# Mutating a minibinder against a DUF465 domain-containing protein

The binder covered a helical surface on a DUF465 domain-containing protein from unclassified Acidobacteriota. Lysines and acidic residues lined this surface, interspersed with histidines and hydrophobic side chains.

Target sequence: MMMKEEEIKEHLISSNPEFRRLVEEHKQHEGRLEELHSRHHMTEHDHLEEIQLKKKKLQLKDQMNAMISKFRNELTHQPS

Starting binder, 94 residues: MTLVSAARELARLARRAGERRLARRFERVARRVERRLGPESNDWQALSEADREAVDDSVLDARRLLRLVRSDPELYRRAREVFRELRRLSGDDF

Computed backbone of the complex, before any changes:
């Protein structure tokens, strides 16, 4: 049975505490970026923080996608 | 829908909303992705880190567009559809 990527994400969120933590951190960085982007003026510190948050967010996504790929590979090589 | 077509549709929607700066940002991302992948590919791993960052920026820009158009039901509905597609195509839908 071939699972779609969305089904794999839902499974990992329910079954893997590390994956859940990464999802939560990704959401937290998204929320912080939303807060920074809602400001009338961003200070120089805010711009530096924005750059940092964008990089952290991408790193988390890359980590999560690696876990999704690993799980997909395990499904294709797992005997019944 | 592809990364290129999603970004270009968001550019079109941003222009309809009078958001010319956002429209230019979306079009720039579309051109970057098309240059790297061609118009039809969604191969995320073929993008450079800088190109992946640019796509992630466009996800944030699309969310901003949604806030700007939330009082226009037709425009909001279409922008939300394209935003969801962009997130799925870029692996950002957690």
């Amino acid at each position: 049975m071939m699972m779609k990527e969305e089904e794999i994400k839902e499974h990992l969120i329910s079954s893997n505490p590390e994956f859940r933590r990464l999802v939560e951190e990704h959401k937290q960085h998204e929320g912080r970026l939303e807060e920074l982007h809602s400001r009338h003026h961003m200070t120089e510190h805010d711009h530096l923080e924005e750059i940092q948050l964008k990089k952290k967010k991408l790193q988390l996504k890359d980590q999560m996608n690696a876990m999704i790929s690993k799980f997909r590979n395990e499904l294709t090589h797992q005997p019944s | 829908m592809t990364l290129v077509s999603a970004a270009r549709e968001l550019a079109r929607l941003a222009r309809r909303a009078g958001e010319r700066r956002l429209a230019r940002r979306f079009e720039r991302v579309a051109r970057r992705v098309e240059r790297r992948l061609g118009p039809e590919s969604n191969d995320w791993q073929a993008l450079s880190e800088a190109d992946r960052e640019a796509v992630d920026d466009s996800v944030l820009d699309a969310r901003r567009l949604l806030r700007l158009v939330r009082s226009d039901p037709e425009l909001y509905r279409r922008a939300r559809e394209v935003f969801r597609e962009l997130r799925r195509l870029s692996g950002d839908d957690f």

All structures and binding effects described here were computed, and none was measured. Each round mutated the parent sequence, meaning the best design up to that point.

## Round 1: Aspartate 92 to glutamate

Asp92, in the binder's tail, hydrogen-bonded to target His26 and formed salt bridges with Lys57 and Lys61, close to the like-charged Glu30. Mutating it to glutamate was predicted to be a wash, so the parent stayed. Glu92 kept those contacts, suggesting that the site accepted either length of acid.

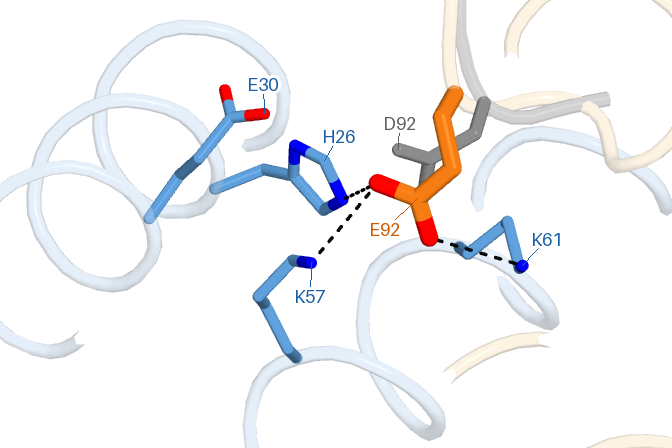
Aspartate 92 (gray) to glutamate (orange), with target His26, Glu30, Lys57 and Lys61 (blue). Here and below, any dashes link polar atoms that lie close in one sampled model; the text counts only contacts that most of the models share.

## Round 2: Aspartate 56 to valine

Asp56, on binder helix 3, paired with target Lys61. With valine there, the modelled binder appeared to bind about as tightly, and the parent was retained. Val56 rested against target Lys54 and Leu58, perhaps offsetting the salt bridges lost here and at binder Arg52 and Asp92.

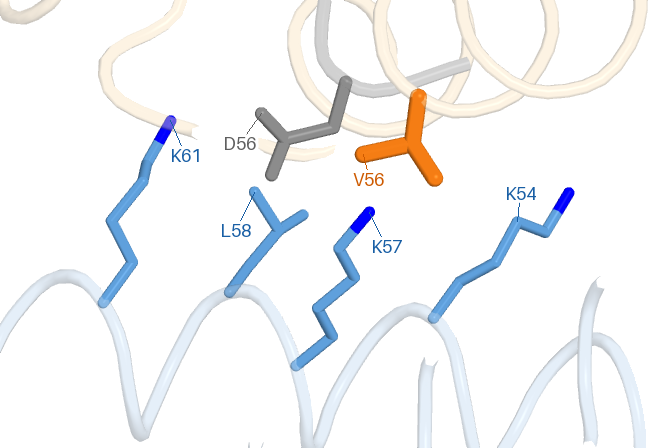
Aspartate 56 to valine, with target Lys54, Lys57, Leu58 and Lys61.

## Round 3: Glutamate 53 to aspartate

Glu53, on helix 3, paired with target Lys55 and lay against Leu58. Compared with the parent, the aspartate variant's predicted binding was judged worse. Asp53 only grazed Leu58, and binder Asp92 lost its bridge to target Lys61. The shorter side chain probably lacked the reach to pack well.

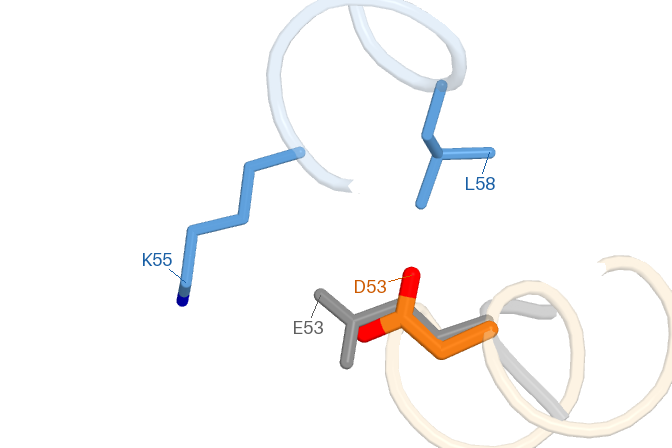
Glutamate 53 to aspartate, with target Lys55 and Leu58.

## Round 4: Leucine 60 to aspartate

Leu60, on helix 3, nestled among target Leu33, His37 and Lys54. Given aspartate instead, the binder was expected to bind less strongly. No reliable bound structure emerged, plausibly because a small, charged group could not replace hydrophobic packing.

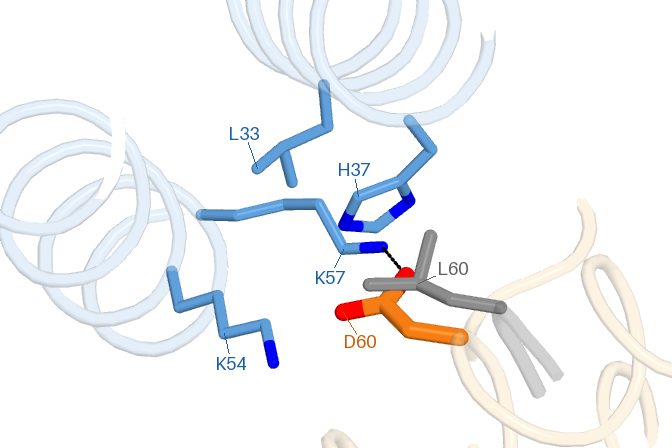
Leucine 60 to aspartate, with target Leu33, His37 and Lys54.

## Round 5: Aspartate 92 to glutamate, phenylalanine 94 to leucine

Asp92 bridged target Lys57 and Lys61, while the terminal Phe94 touched target Lys9, Val23, His26 and Met64. The double mutant's computed affinity seemed higher, and it became the parent sequence. Glu92 preserved its contacts, and Leu94 kept all but Val23. Since Glu92 alone had been neutral, leucine probably made the difference, though the contacts did not show why.

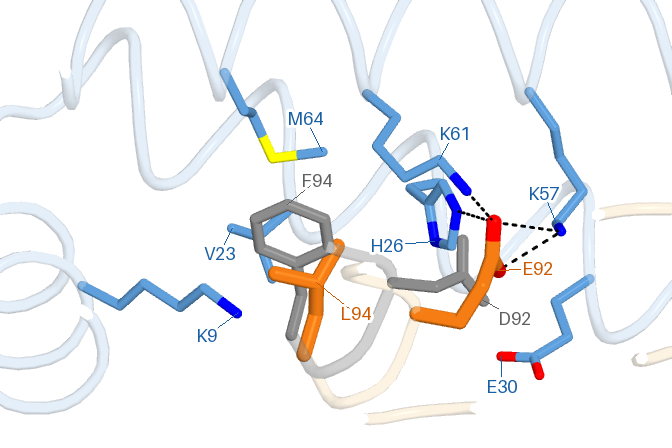
Aspartate 92 to glutamate and phenylalanine 94 to leucine, with target Lys9, His26, Lys61 and Met64.

## Round 6: Glutamate 92 and leucine 94 to lysine

Glu92 paired with target Lys57 and Lys61, and Leu94 touched Lys9, His26 and Met64. Making both lysine was predicted to be a large setback. The binder could not be placed reliably, possibly because the target's lysines repelled the added positive charges.

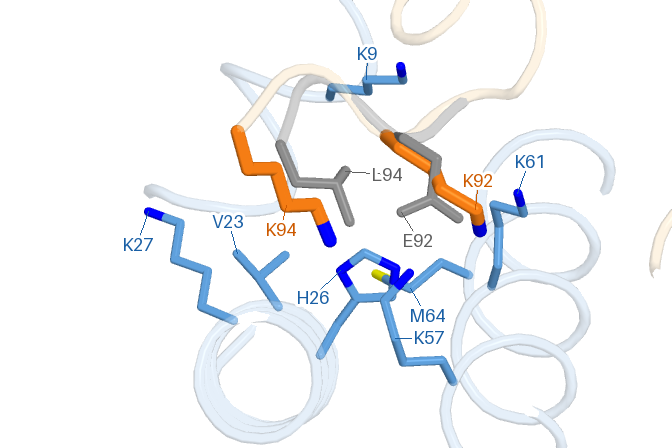
Glutamate 92 and leucine 94 to lysine, overlaid on the parent's pose, with target Lys9, Lys57 and Lys61.

## Round 7: Tryptophan 44 to arginine, glutamate 49 to isoleucine

Trp44, in a binder loop, leaned on target Lys61, and Glu49, on helix 3, on target Leu58. With both mutations, modelled binding appeared about as tight, leaving the parent unchanged. Ile49 still touched Leu58. Arg44 paired with target Glu5 but sat near Lys61, so attraction and repulsion may have cancelled.

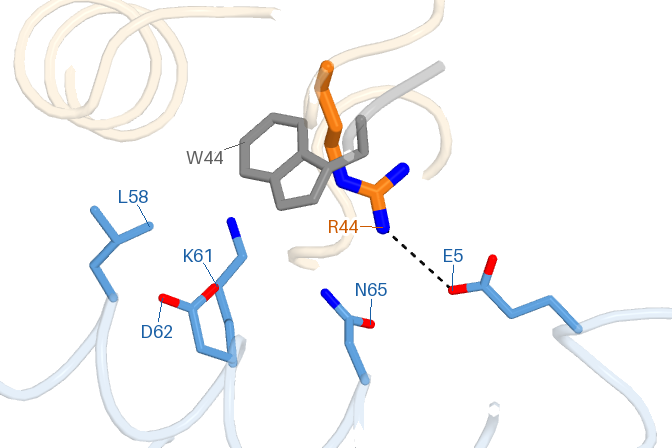
Tryptophan 44 to arginine, with target Glu5, Leu58 and Lys61.

## Round 8: Arginine 63 to isoleucine, serine 90 to glycine

Arg63, on helix 3, bridged target Glu30 and Glu34, while Ser90, on helix 4, hydrogen-bonded through its backbone to target Lys61. This variant's predicted binding was judged far worse than the parent's. Its placement was uncertain. Isoleucine cannot form salt bridges and glycine can loosen a helix, so either could have contributed.

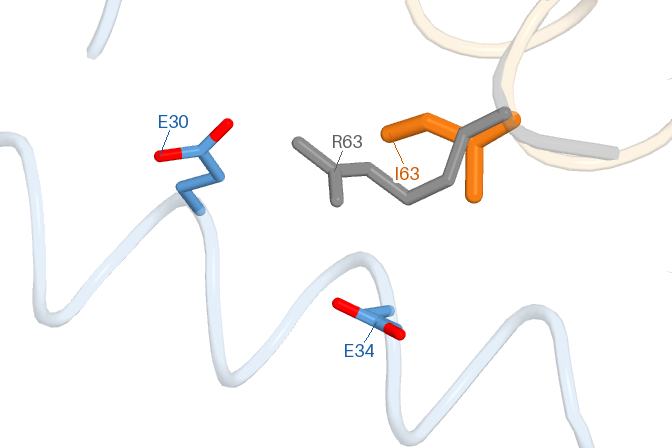
Arginine 63 to isoleucine, overlaid on the parent's pose, with target Glu30 and Glu34.

## Round 9: Proline 73 to serine, leucine 94 to phenylalanine

Pro73, on helix 4, had no lasting target contact, whereas Leu94 touched target Lys9, His26 and Met64. So mutated, the binder was expected to bind less strongly. Ser73 stayed out of the interface, and Phe94 regained target Val23. This fitted a preference for leucine, although an indirect effect of serine remained possible.

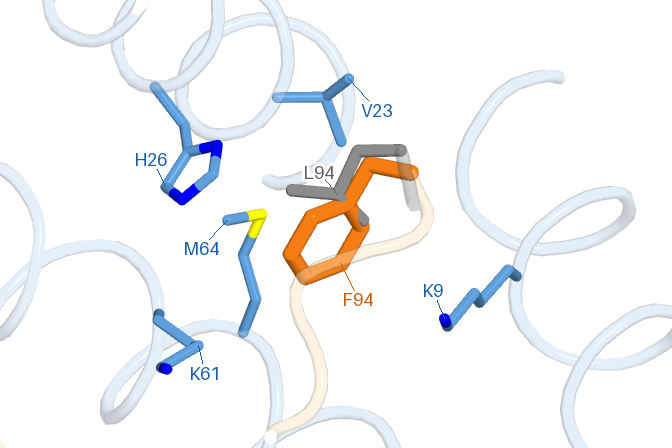
Leucine 94 to phenylalanine, with target Lys9, Val23, His26 and Met64.

## Round 10: Glutamate 49 to tyrosine, glutamate 92 to serine

Glu49 touched target Leu58, and Glu92 engaged target His26, Lys57 and Lys61. The variant's computed affinity seemed lower than the parent's. Tyr49 still met Leu58, but Ser92 made only a hydrogen bond to Lys61, suggesting that the lost salt bridges mattered.

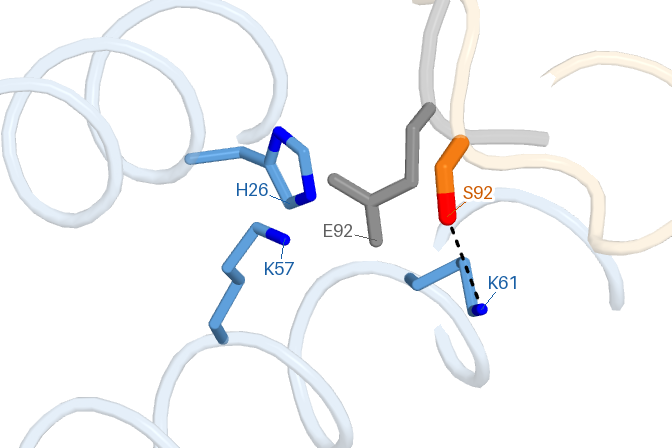
Glutamate 92 to serine, with target His26, Lys57 and Lys61.

## Round 11: Arginine 63 to lysine, glutamate 92 to asparagine

Arg63 paired with target Glu30 and Glu34, and Glu92 with target Lys57 and Lys61. Together, the mutations were predicted to be a major setback. Lys63 held only Glu34, and Asn92 merely brushed target His26 and those lysines. Both arginine's broad charged tip and glutamate's negative charge may have been missed.

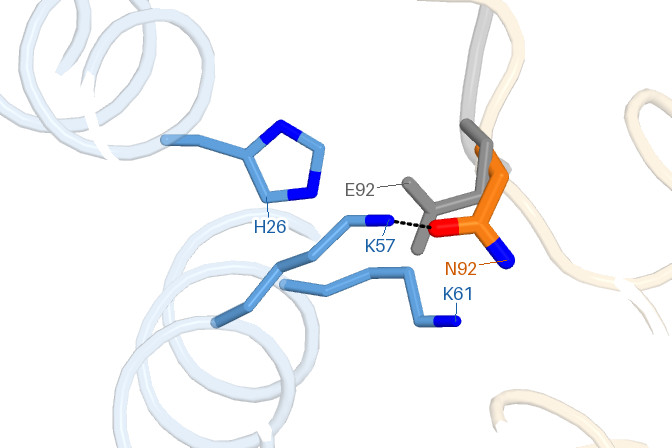
Glutamate 92 to asparagine, with target His26, Lys57 and Lys61.

## Round 12: Glutamate 49 to alanine, glutamate 92 to glycine

Glu49 lay against target Leu58, while Glu92 reached target His26, Lys57 and Lys61. With both trimmed back, the modelled binder appeared to bind far less tightly. It had no dependable bound arrangement. Losing the acid at 92 was a plausible cause, though the mutations were not separated.

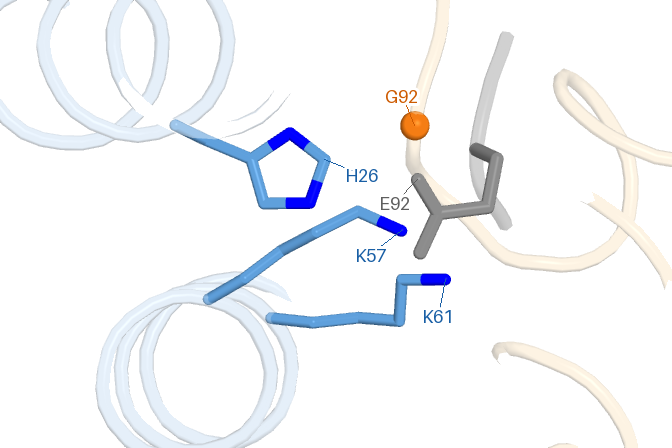
Glutamate 92 to glycine, with target His26, Lys57 and Lys61.

## Round 13: Glutamate 92 to tyrosine

This time Glu92, the partner of target His26, Lys57 and Lys61, was mutated alone. Against the parent, predicted binding was judged far worse. No trustworthy complex resulted, suggesting that a bulky, neutral ring could not stand in for a carboxylate between lysines.

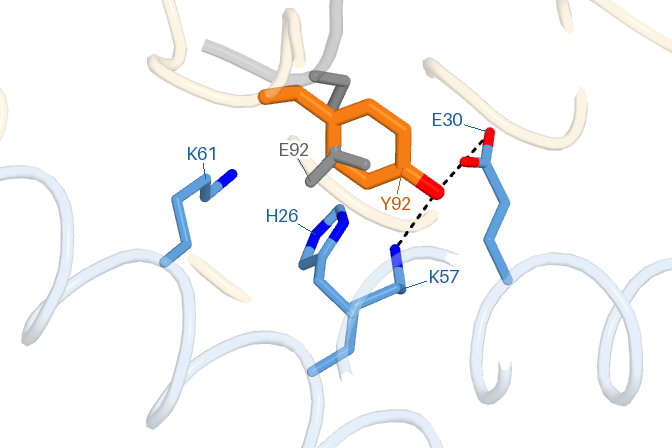
Glutamate 92 to tyrosine, with target His26, Glu30, Lys57 and Lys61.

## Round 14: Glutamate 53 to glutamine

Glu53 formed a salt bridge with target Lys55 and touched Leu58. Given glutamine, the binder was expected to bind more strongly, and this became the parent sequence. Gln53 gave up the bridge but settled against target Lys54 and Leu58. Read alongside the aspartate result, this suggested that length mattered more here than charge.

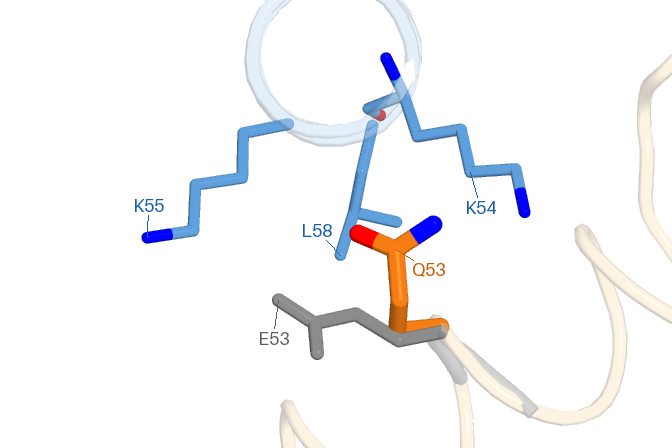
Glutamate 53 to glutamine, with target Lys54, Lys55 and Leu58.

## Round 15: Tryptophan 44 to phenylalanine, arginine 64 to methionine

Trp44 rested on target Lys61, while Arg64, on helix 3, had no steady target partner. The variant's computed affinity seemed higher, and both mutations were carried forward. Phe44 kept the Lys61 contact, and binder Met64 reached target His37. Binder Gln45 also met target Asn65, while binder Asp57 lost its bridge to target Lys54. Added packing may have helped, but neither mutation was tested alone.

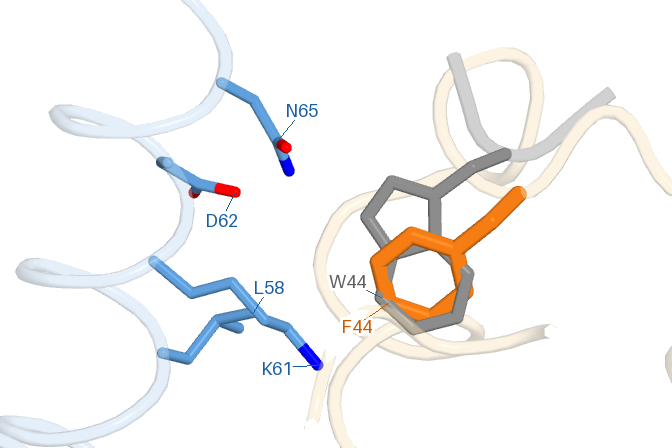
Tryptophan 44 to phenylalanine, with target Leu58, Lys61 and Asn65.

## Round 16: Glutamate 49 to aspartate, arginine 52 to glutamate

On helix 3, Glu49 now only skimmed target Leu58, while Arg52 lay against it and paired with target Asp62. The double mutation was predicted to be a large setback. Glu52 still touched Leu58, but both new acids sat near Asp62, probably turning attraction into repulsion. Binder Gln53 also lost a hydrogen bond to the backbone of target Lys54.

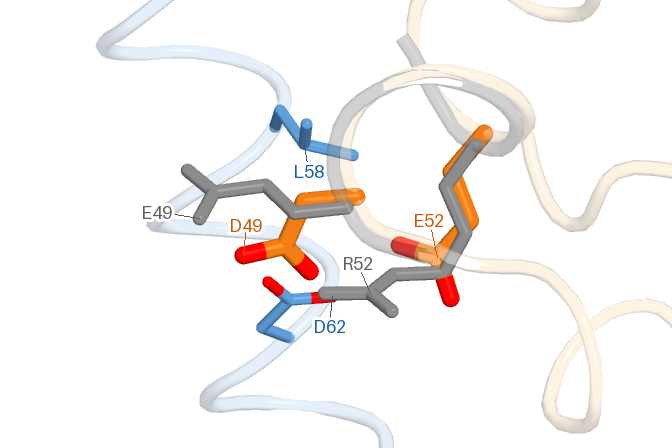
Glutamate 49 to aspartate and arginine 52 to glutamate, with target Leu58 and Asp62.

## The best design

The best design came from round 15 and was predicted to bind far better than the start, with a confidently modelled interface. Its new residues were Phe44, Gln53, Met64, Glu92 and Leu94.

Final sequence: MTLVSAARELARLARRAGERRLARRFERVARRVERRLGPESNDFQALSEADRQAVDDSVLDARMLLRLVRSDPELYRRAREVFRELRRLSGEDL

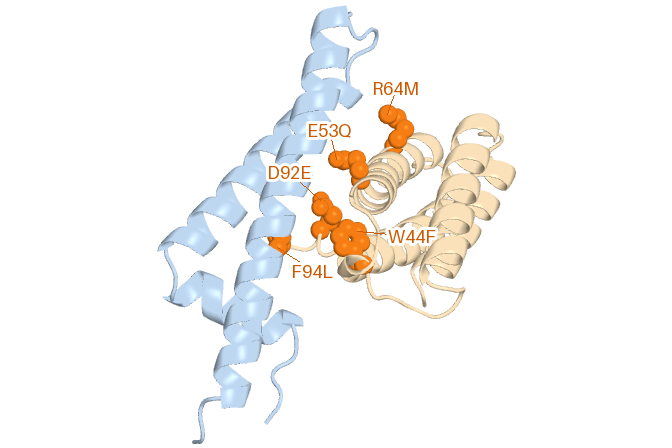
The final complex, with the target pale blue, the binder pale orange and the changed side chains as orange spheres.

## What this target wanted from a binder

The predictions most consistently favored an acid at binder position 92, facing target His26, Lys57 and Lys61. Every variant without one fared worse. They also favored keeping Arg52 opposite target Asp62 and Arg63 opposite target Glu30 and Glu34, although that evidence came from double mutants.

For packing, the predictions favored hydrophobic Leu60 against target Leu33 and His37, the long, neutral Gln53 along target Lys54 and Leu58, and probably leucine over phenylalanine at 94. Binder Phe44 and Met64 were favored as a pair, while position 56 tolerated valine.

The changes to avoid, by these predictions, were shortening residue 53, putting an acid at 60, making the tail positive and crowding acids around target Asp62.